Engineer: The target is the sensory rhodopsin transducer from Flavonifractor plautii: MGYKYKWYIPDAYLHSRGTGYFTSHEGCAFINETDRDAHVRFTFYFQDREPMTGYTSVVPARRTKHARFDLMENDKGEPVPMNVGYAVVVESDMDMPVQFSHCDTSQPELTFTTTMVPHITLDRED

The starting binder is a nanobody, numbered sequentially rather than by an antibody scheme: QVQLQESGGGLVQPGGSLRLSCAASGSITSIALNGWYRQAPGKQREQVATITRSGGAQYADSVKGRFTISRDNAKNTVYLQMNSLKPEDTAVYYCNAPRSPDSWFGPASWGQGTQVTVSS

Computed backbone of the complex, before any changes:
């Protein structure tokens, strides 16, 4: 397993309510400039339950990919839970730019937030 | 692009049942998640239930235990079985499928809606 690179998204949330042109959603966008496919996995962490695992995506060679958490299911067919706060650990065999975006359309004043997620190595070799 | 058509709405007494259908003109197996939403007069549209390609379901608390979402991929159809209906379930019910690959910026595909009225 060659998942050498990690990114941490410490606070995320999928709203079940959404109105208007868009429904509420969030996820990661990637760009793969290389000639090889990039393999990505996601682990979802919660305050009060065990992590949910087995979520994956592929970013094809020379392409972008939008991995929406509200559209994902894991290897057991489980969706990402709505209406509960979670953190996400993103892993890949390829170092890529990662953008996290959150769109909340549960209110007319809709909220959109986005950030570039640097990968962070939590060096514990001391 | 997927086109969606709801059916199965109607007038029903409290405690009754209805089964809504959402027929798709494209393949719904290529869409990761389908959902049912409802909108009562003067209220915001709210999510009722969602279902994944493999059948994983999530429900709003207000319908949990009374409504069941299911899909039949051979028929390109998603269903919402509504049991133990209450007056507060009165709404126009819409089915929805997110558009791919433009999921960030593209609109969801919505049906035209089907009216459900729960009244004695």
């Amino acid at each position: 397993m060659g998942y050498k690179y990690k990114w941490y998204i410490p606070d995320a949330y999928l709203h079940s309510r959404g109105t208007g042109y868009f429904t509420s959603h969030e996820g990661c966008a990637f760009i793969n400039e290389t000639d090889r496919d990039a393999h990505v996995r996601f682990t979802f962490y919660f305050q009060d339950r065990e992590p949910m695992t087995g979520y994956t995506s592929v970013v094809p060679a020379r392409r972008t990919k939008h991995a929406r958490f509200d559209l994902m299911e894991n290897d057991k067919g489980e969706p990402v839970p709505m209406n509960v706060g979670y953190a996400v650990v993103v892993e890949s065999d390829m170092d890529m730019p990662v953008q996290f975006s959150h769109c909340d359309t549960s209110q007319p004043e809709l909220t959109f937030t986005t950030t570039m997620v640097p990968h962070i190595t939590l060096d514990r070799e001391d | 692009q997927v086109q969606l058509q709801e059916s199965g709405g109607g007038l029903v007494q409290p405690g009754g049942s209805l089964r809504l259908s959402c027929a798709a003109s494209g393949s719904i197996t290529s869409i990761a998640l389908n959902g049912w939403y409802r909108q009562a007069p003067g209220k915001q549209r709210e999510q009722v239930a969602t279902i994944t390609r493999s059948g994983g379901a999530q429900y709003a608390d207000s319908v949990k235990g009374r409504f069941t979402i299911s899909r039949d991929n051979a028929k390109n159809t998603v269903y919402l079985q509504m049991n133990s209906l209450k007056p507060e379930d009165t709404a126009v019910y819409y089915c929805n499928a997110p558009r791919s690959p433009d999921s960030w910026f593209g609109p969801a595909s919505w049906g035209q809606g089907t009216q459900v009225t729960v009244s004695s």

Where does it sit?

Analyst: Across several target strands and the neighbouring loops. The binder's CDR3 sets Trp104 against the strands, among target residues including His25, His66 and Arg68. CDR2 meets the target loop from Glu73 to Met82, and the framework reaches the stretch from Ser16 to Thr23. Every structure and every effect on binding here is computed, not measured.

Engineer: Each variant is built on the incumbent, the best design so far, and compared with it. Do Arg53 to Lys and Gly56 to Asp tend to improve or spoil binding?

Analyst: They are predicted to spoil it. In CDR2, Arg53 only grazes target Glu73, and Gly56 lies lightly against target Gly77 and Pro79. The variant has no reliable pose, so its contacts are unknown. An aspartate may fit poorly where there was no side chain.

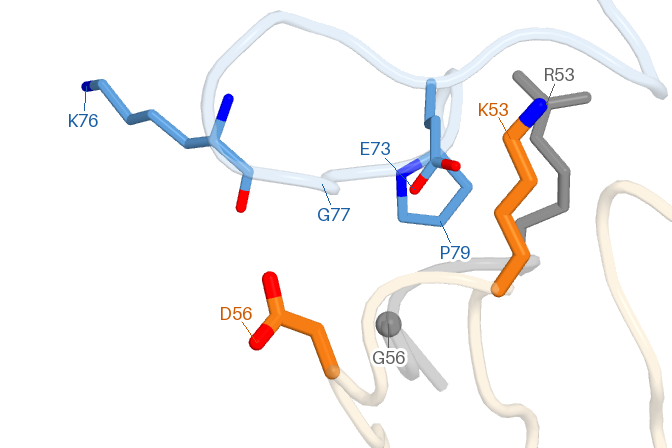
Arg53 to Lys and Gly56 to Asp near target Glu73, Gly77 and Pro79, with old side chains gray, new ones orange and target residues blue. Each close-up shows one of several predicted models, with close polar atoms joined by dashes; the description keeps to bonds found in a majority of the models.

Engineer: Tag Gln58 to Asn with Trp104 to Phe: better, worse or tie?

Analyst: Worse, by prediction, with no dependable pose. Gln58 in CDR2 hydrogen-bonds to the backbone of target Val80 and Met82, while Trp104 lies against the strands. Both replacements are smaller, so lost reach or lost surface could be responsible.

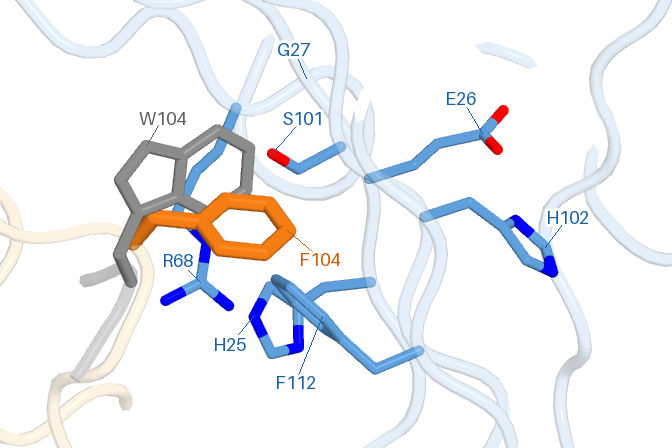
Trp104 to Phe among target His25, Glu26, Gly27, Arg68 and Phe112.

Engineer: Would Leu33 to Ile with Ser54 to Asp bind less well than the incumbent?

Analyst: Yes, it is expected to, and its placement is uncertain. Leu33 in CDR1 only brushes target Asp70 and Leu71. Ser54 in CDR2 hydrogen-bonds to target Glu73 through both backbone and hydroxyl, and aspartate would replace that hydroxyl with a potentially repulsive charge.

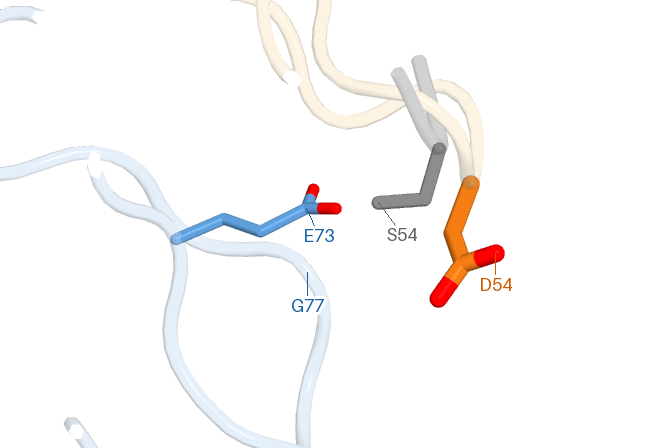
Ser54 to Asp beside target Glu73 and Gly77.

Engineer: How does binding shift with Thr52 to Ala and Gln58 to Tyr?

Analyst: Predicted binding shifts downward, and no trustworthy pose emerges. Thr52 in CDR2 hydrogen-bonds to target Glu73 and the backbone of Gly77, and rests on Pro79. Alanine lacks its hydroxyl, and tyrosine probably cannot reproduce Gln58's backbone bonds.

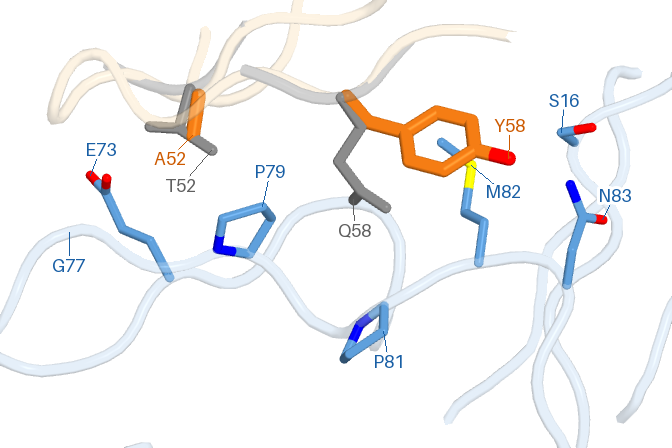
Thr52 to Ala and Gln58 to Tyr, laid onto the earlier design's pose, near target Glu73, Pro79 and Met82.

Engineer: Is the interaction likely to be reinforced by Gly56 to Asp with Pro98 to Met?

Analyst: No, it is predicted to be undermined. Pro98 in CDR3 leans on target Leu71, and methionine is longer and more flexible. No firm pose shows what it does. Both variants carrying Asp56 lose, which casts suspicion on that residue without isolating it.

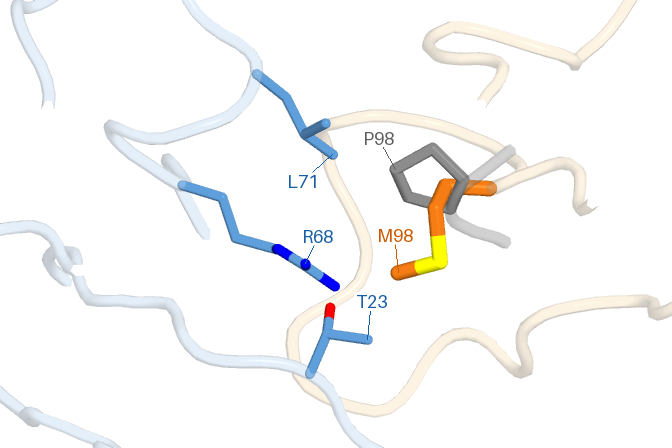
Pro98 to Met near target Thr23, Arg68 and Leu71.

Engineer: Do Ser54 to Arg and Gln58 to Tyr improve or spoil binding?

Analyst: They spoil modelled binding and leave the pose unresolved. Arginine complements target Glu73 in charge, but may be too long to replace serine's close hydrogen bond. Tyr58 could equally be the cause, since it removes the amide that holds the target backbone.

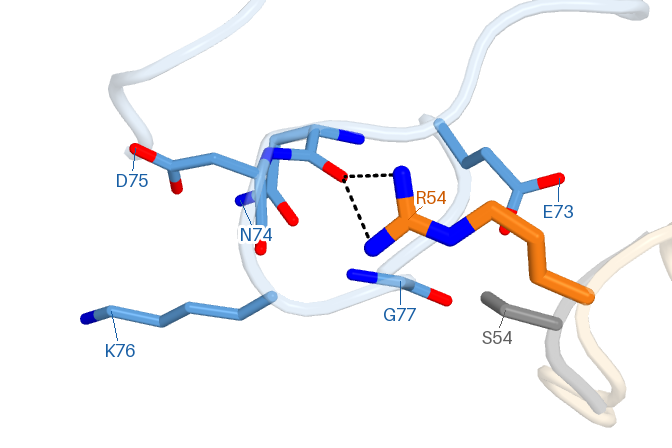
Ser54 to Arg beside the target loop from Glu73 to Gly77.

Engineer: Better, worse or tie for Arg53 to Lys with Ala108 to Pro?

Analyst: Far better, as computed, and this becomes the incumbent. Lys53 grazes target Glu73 just as arginine did. In CDR3, Ala108 brushed target Tyr21, and proline extends that light touch to Phe22 and Thr23.

The binder's framework gains hydrogen bonds to target backbone, from Gln44 to Ser106 and from Arg45 to Gly18 and Gly20, while binder Ala32 leaves target Leu71. Proline may stiffen CDR3 and help seat the framework, but the credit belongs to the pair.

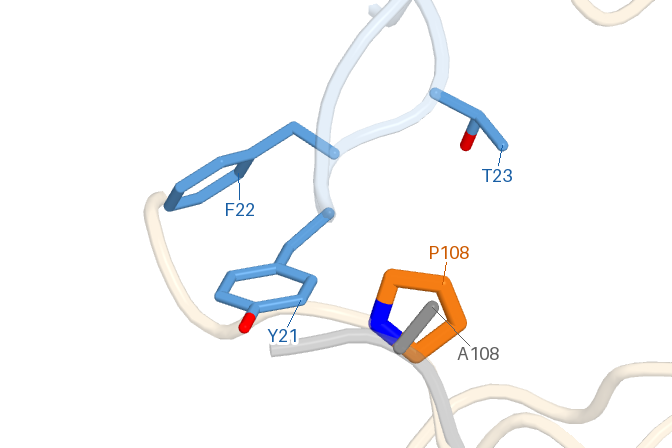
Ala108 to Pro beside target Tyr21, Phe22 and Thr23.

Engineer: Would Gly56 to Gln with Asp102 to Tyr bind less well?

Analyst: Yes, far less well by prediction, without a credible pose. Gly56 lies by target Gly77 and Pro79, and Asp102 in CDR3 only skims target Lys65 and His66. Both positions gain bulk. Even a neutral side chain at 56 accompanies a loss, so space may be tight there.

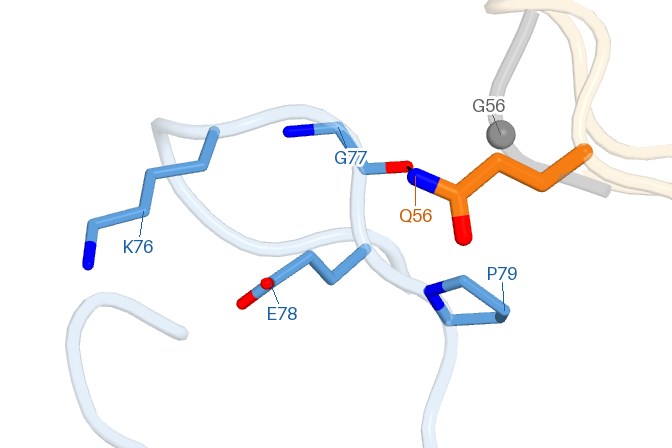
Gly56 to Gln beside the target loop from Lys76 to Pro79.

Engineer: How does binding shift with Pro98 to Asn and Ser103 to Asp?

Analyst: It shifts upward in the prediction, and both are carried forward. Asn98 keeps proline's contact with target Leu71, and Asp103 keeps serine's backbone hydrogen bond to target Arg68. The new contact is next door, where binder Asp102 now forms a salt bridge with target Lys65. The loop may settle differently, and added negative charge plausibly suits this basic patch.

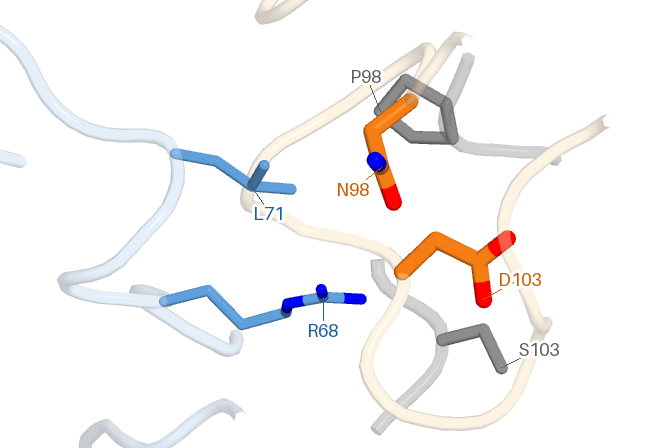
Pro98 to Asn and Ser103 to Asp near target Arg68 and Leu71.

Engineer: Are Asn96 to Leu and Asp102 to Phe likely to reinforce the interaction?

Analyst: No, it is predicted to stay about the same, so the incumbent stands. Position 96, at the base of CDR3, grazes target Thr23 either way. Phe102 gives up the salt bridge to target Lys65 and finds no lasting contact. Either that bridge is dispensable or Leu96 compensates in a way the contacts don't show.

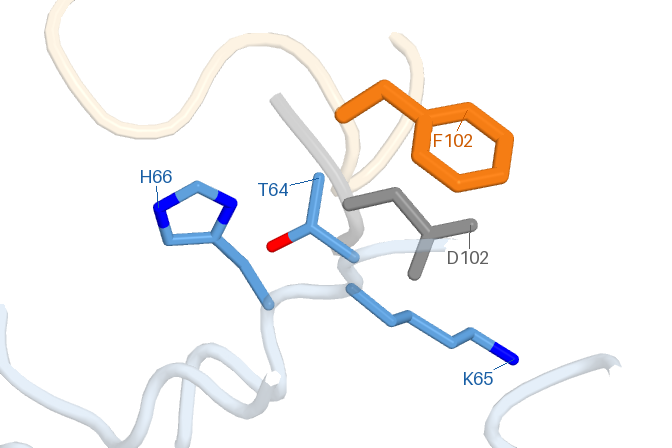
Asp102 to Phe near target Thr64, Lys65 and His66.

Engineer: Do Phe105 to Trp and Gly106 to Thr improve or spoil binding?

Analyst: They greatly improve predicted binding, giving a new incumbent. In CDR3, Phe105 only brushed target His66, whereas the broader tryptophan ring rests against it. Thr106, like glycine, lightly touches target Phe22 and Arg68. The added packing is the visible change, though threonine could also help by restricting the loop.

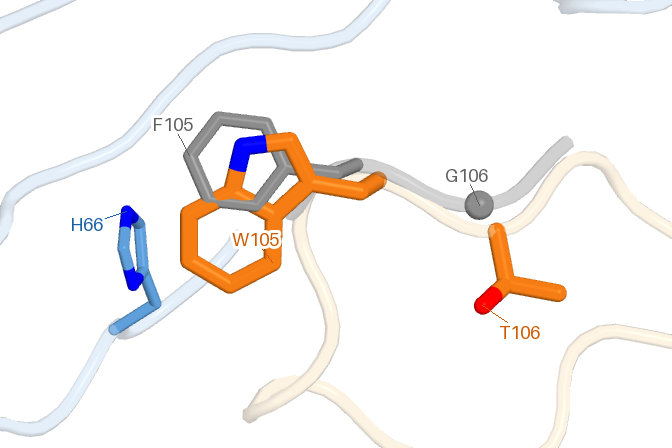
Phe105 to Trp and Gly106 to Thr, with target His66.

Engineer: Better, worse or tie for Leu33 to Glu with Thr106 to Ile?

Analyst: Far worse, as modelled. Leu33, which by now sits against target Leu71, becomes a glutamate that pairs with target Arg17 instead. Ile106 makes no steady contact. The framework's contacts rearrange too: binder Tyr37 moves from target Thr23 to Arg17, and the bonds from binder Gln44 to target Ser106 and binder Arg45 to target Gly18 disappear. The new salt bridge apparently cannot repay those losses.

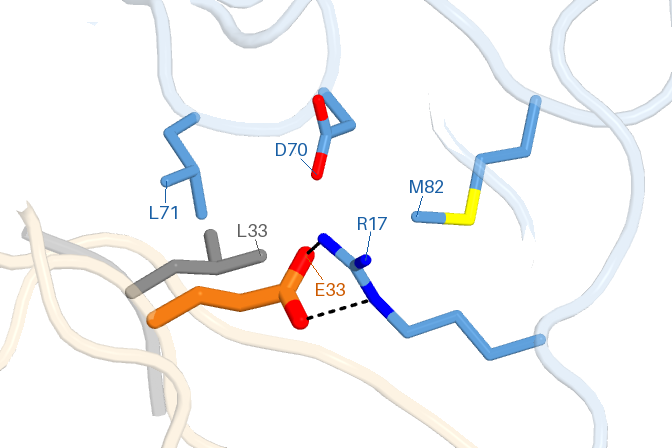
Leu33 to Glu among target Arg17, Asp70, Leu71 and Met82.

Engineer: Would Leu33 to Pro with Asp102 to Asn bind less well?

Analyst: Yes, that is the prediction. Pro33 loses hold of target Leu71. Asn102 stays against target Lys65 but trades the salt bridge for hydrogen bonds with His66. Binder Pro101 also loses its backbone bond to target Arg68 and its contact with Leu71, and binder Ser54 its backbone bond to target Glu73. Leaving the hydrophobic Leu71 less covered may be part of the cost.

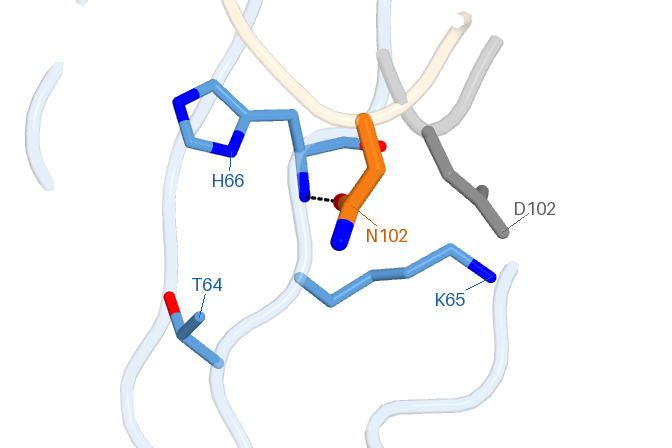
Asp102 to Asn near target Thr64, Lys65 and His66.

Engineer: How does binding shift with Asp102 to Tyr and Asp103 to Lys?

Analyst: Sharply downward, by prediction. Tyr102 abandons target Lys65 and merely skims His66. Lys103 loses the backbone bond to target Arg68, as does binder Pro101. Replacing two acids with an aromatic and a base probably suits this positive patch poorly.

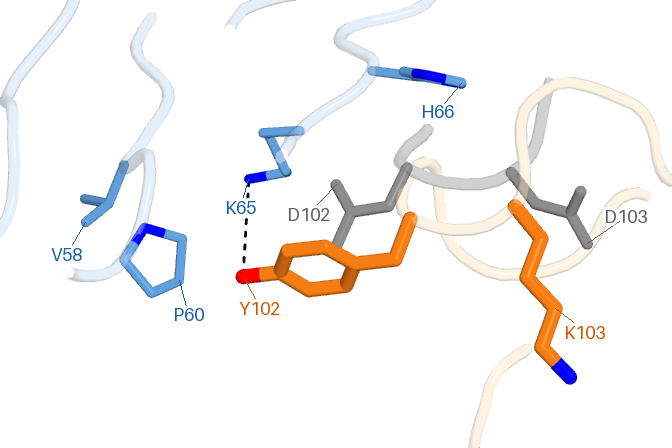
Asp102 to Tyr and Asp103 to Lys near target Lys65 and His66.

Engineer: Are Ser54 to Gly and Pro107 to Ile likely to reinforce the interaction?

Analyst: No, they are expected to undermine it. Gly54 keeps the backbone bond to target Glu73 but has no hydroxyl to offer. In CDR3, Ile107 lies on target Tyr21 and Phe22 as proline did. Binder Thr52, Pro101 and Asp102 also lose their bonds to target Gly77, Arg68 and Lys65, respectively. Despite some new contacts, both loops may be held less firmly.

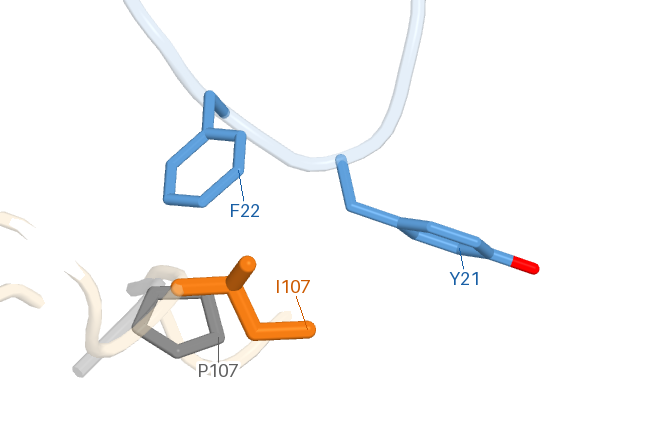
Pro107 to Ile against target Tyr21 and Phe22.

Engineer: Do Lys53 to Arg and Asn98 to Asp improve or spoil binding?

Analyst: They spoil predicted binding badly. Position 53 still only grazes target Glu73. Asp98 stays on target Leu71 and gains a salt bridge with Arg68, but it also sits close to the target's negative Asp70, and that repulsion may outweigh the gain. Binder Glu46 stops packing against target Arg17, and binder Thr52 loses its bond to target Gly77.

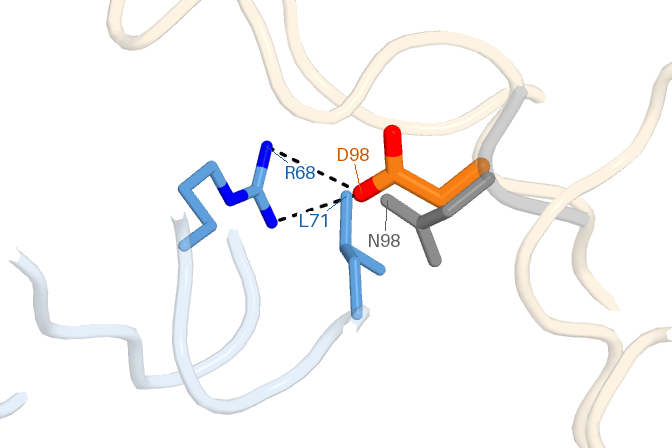
Asn98 to Asp near target Arg68 and Leu71.

Engineer: Better, worse or tie for Lys53 to Arg with Asp102 to Tyr?

Analyst: Worse, as computed. Arg53 makes the same faint contact as lysine, Tyr102 again trades target Lys65 for a brush with His66, and binder Arg45 slips off target Thr19. The lost salt bridge is an incomplete explanation, because the Phe102 variant loses it and ties. Arg53 may contribute, though its contacts don't show how.

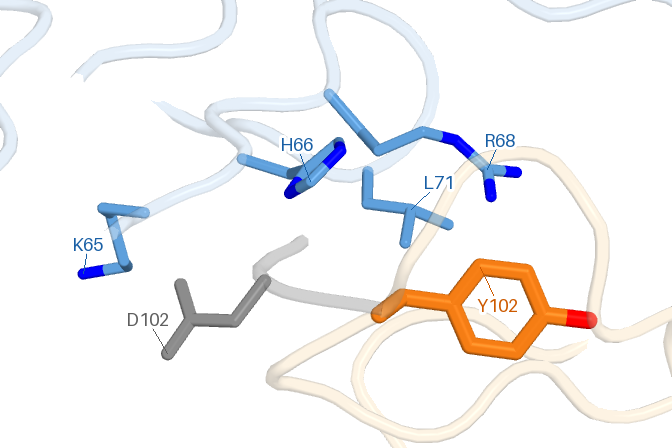
Asp102 to Tyr near target Lys65, His66 and Arg68.

Engineer: Which design is best overall?

Analyst: The one carrying Lys53, Asn98, Asp103, Trp105, Thr106 and Pro108. It is predicted to bind far better than the start, with a confidently modelled interface: QVQLQESGGGLVQPGGSLRLSCAASGSITSIALNGWYRQAPGKQREQVATITKSGGAQYADSVKGRFTISRDNAKNTVYLQMNSLKPEDTAVYYCNANRSPDDWWTPPSWGQGTQVTVSS

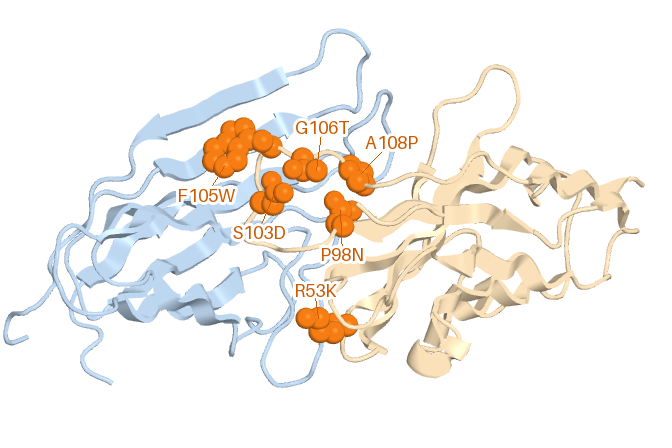
The whole final complex, with the target pale blue, the binder pale orange and side chains that differ from the start as orange spheres.

Engineer: What does this target want from a binder?

Analyst: Every substitution comes paired, so single-position preferences are inferences. In CDR3, the predictions favor large aromatics, with Trp104 on the target strands and Trp105 on target His66. They favor acids at 102 and 103 near target Lys65 and Arg68, although the salt bridge from 102 may be optional. Neutral Asn98 and hydrophobic Leu33 suit target Leu71, and prolines at 107 and 108 suit the target's Tyr21 and Phe22 patch.

In CDR2, they favor small hydroxyl side chains at 52 and 54 for target Glu73, Lys53 between them, glycine at 56, and Gln58 reaching the target backbone. The framework matters too, with binder Gln44 to Gln47, Tyr37 and Trp110 contacting the target loops.

The predictions argue against bulk at 56, shrinking Trp104, a base at 103, tyrosine at 102, and acids at 33 or 98, even where those acids make a new salt bridge.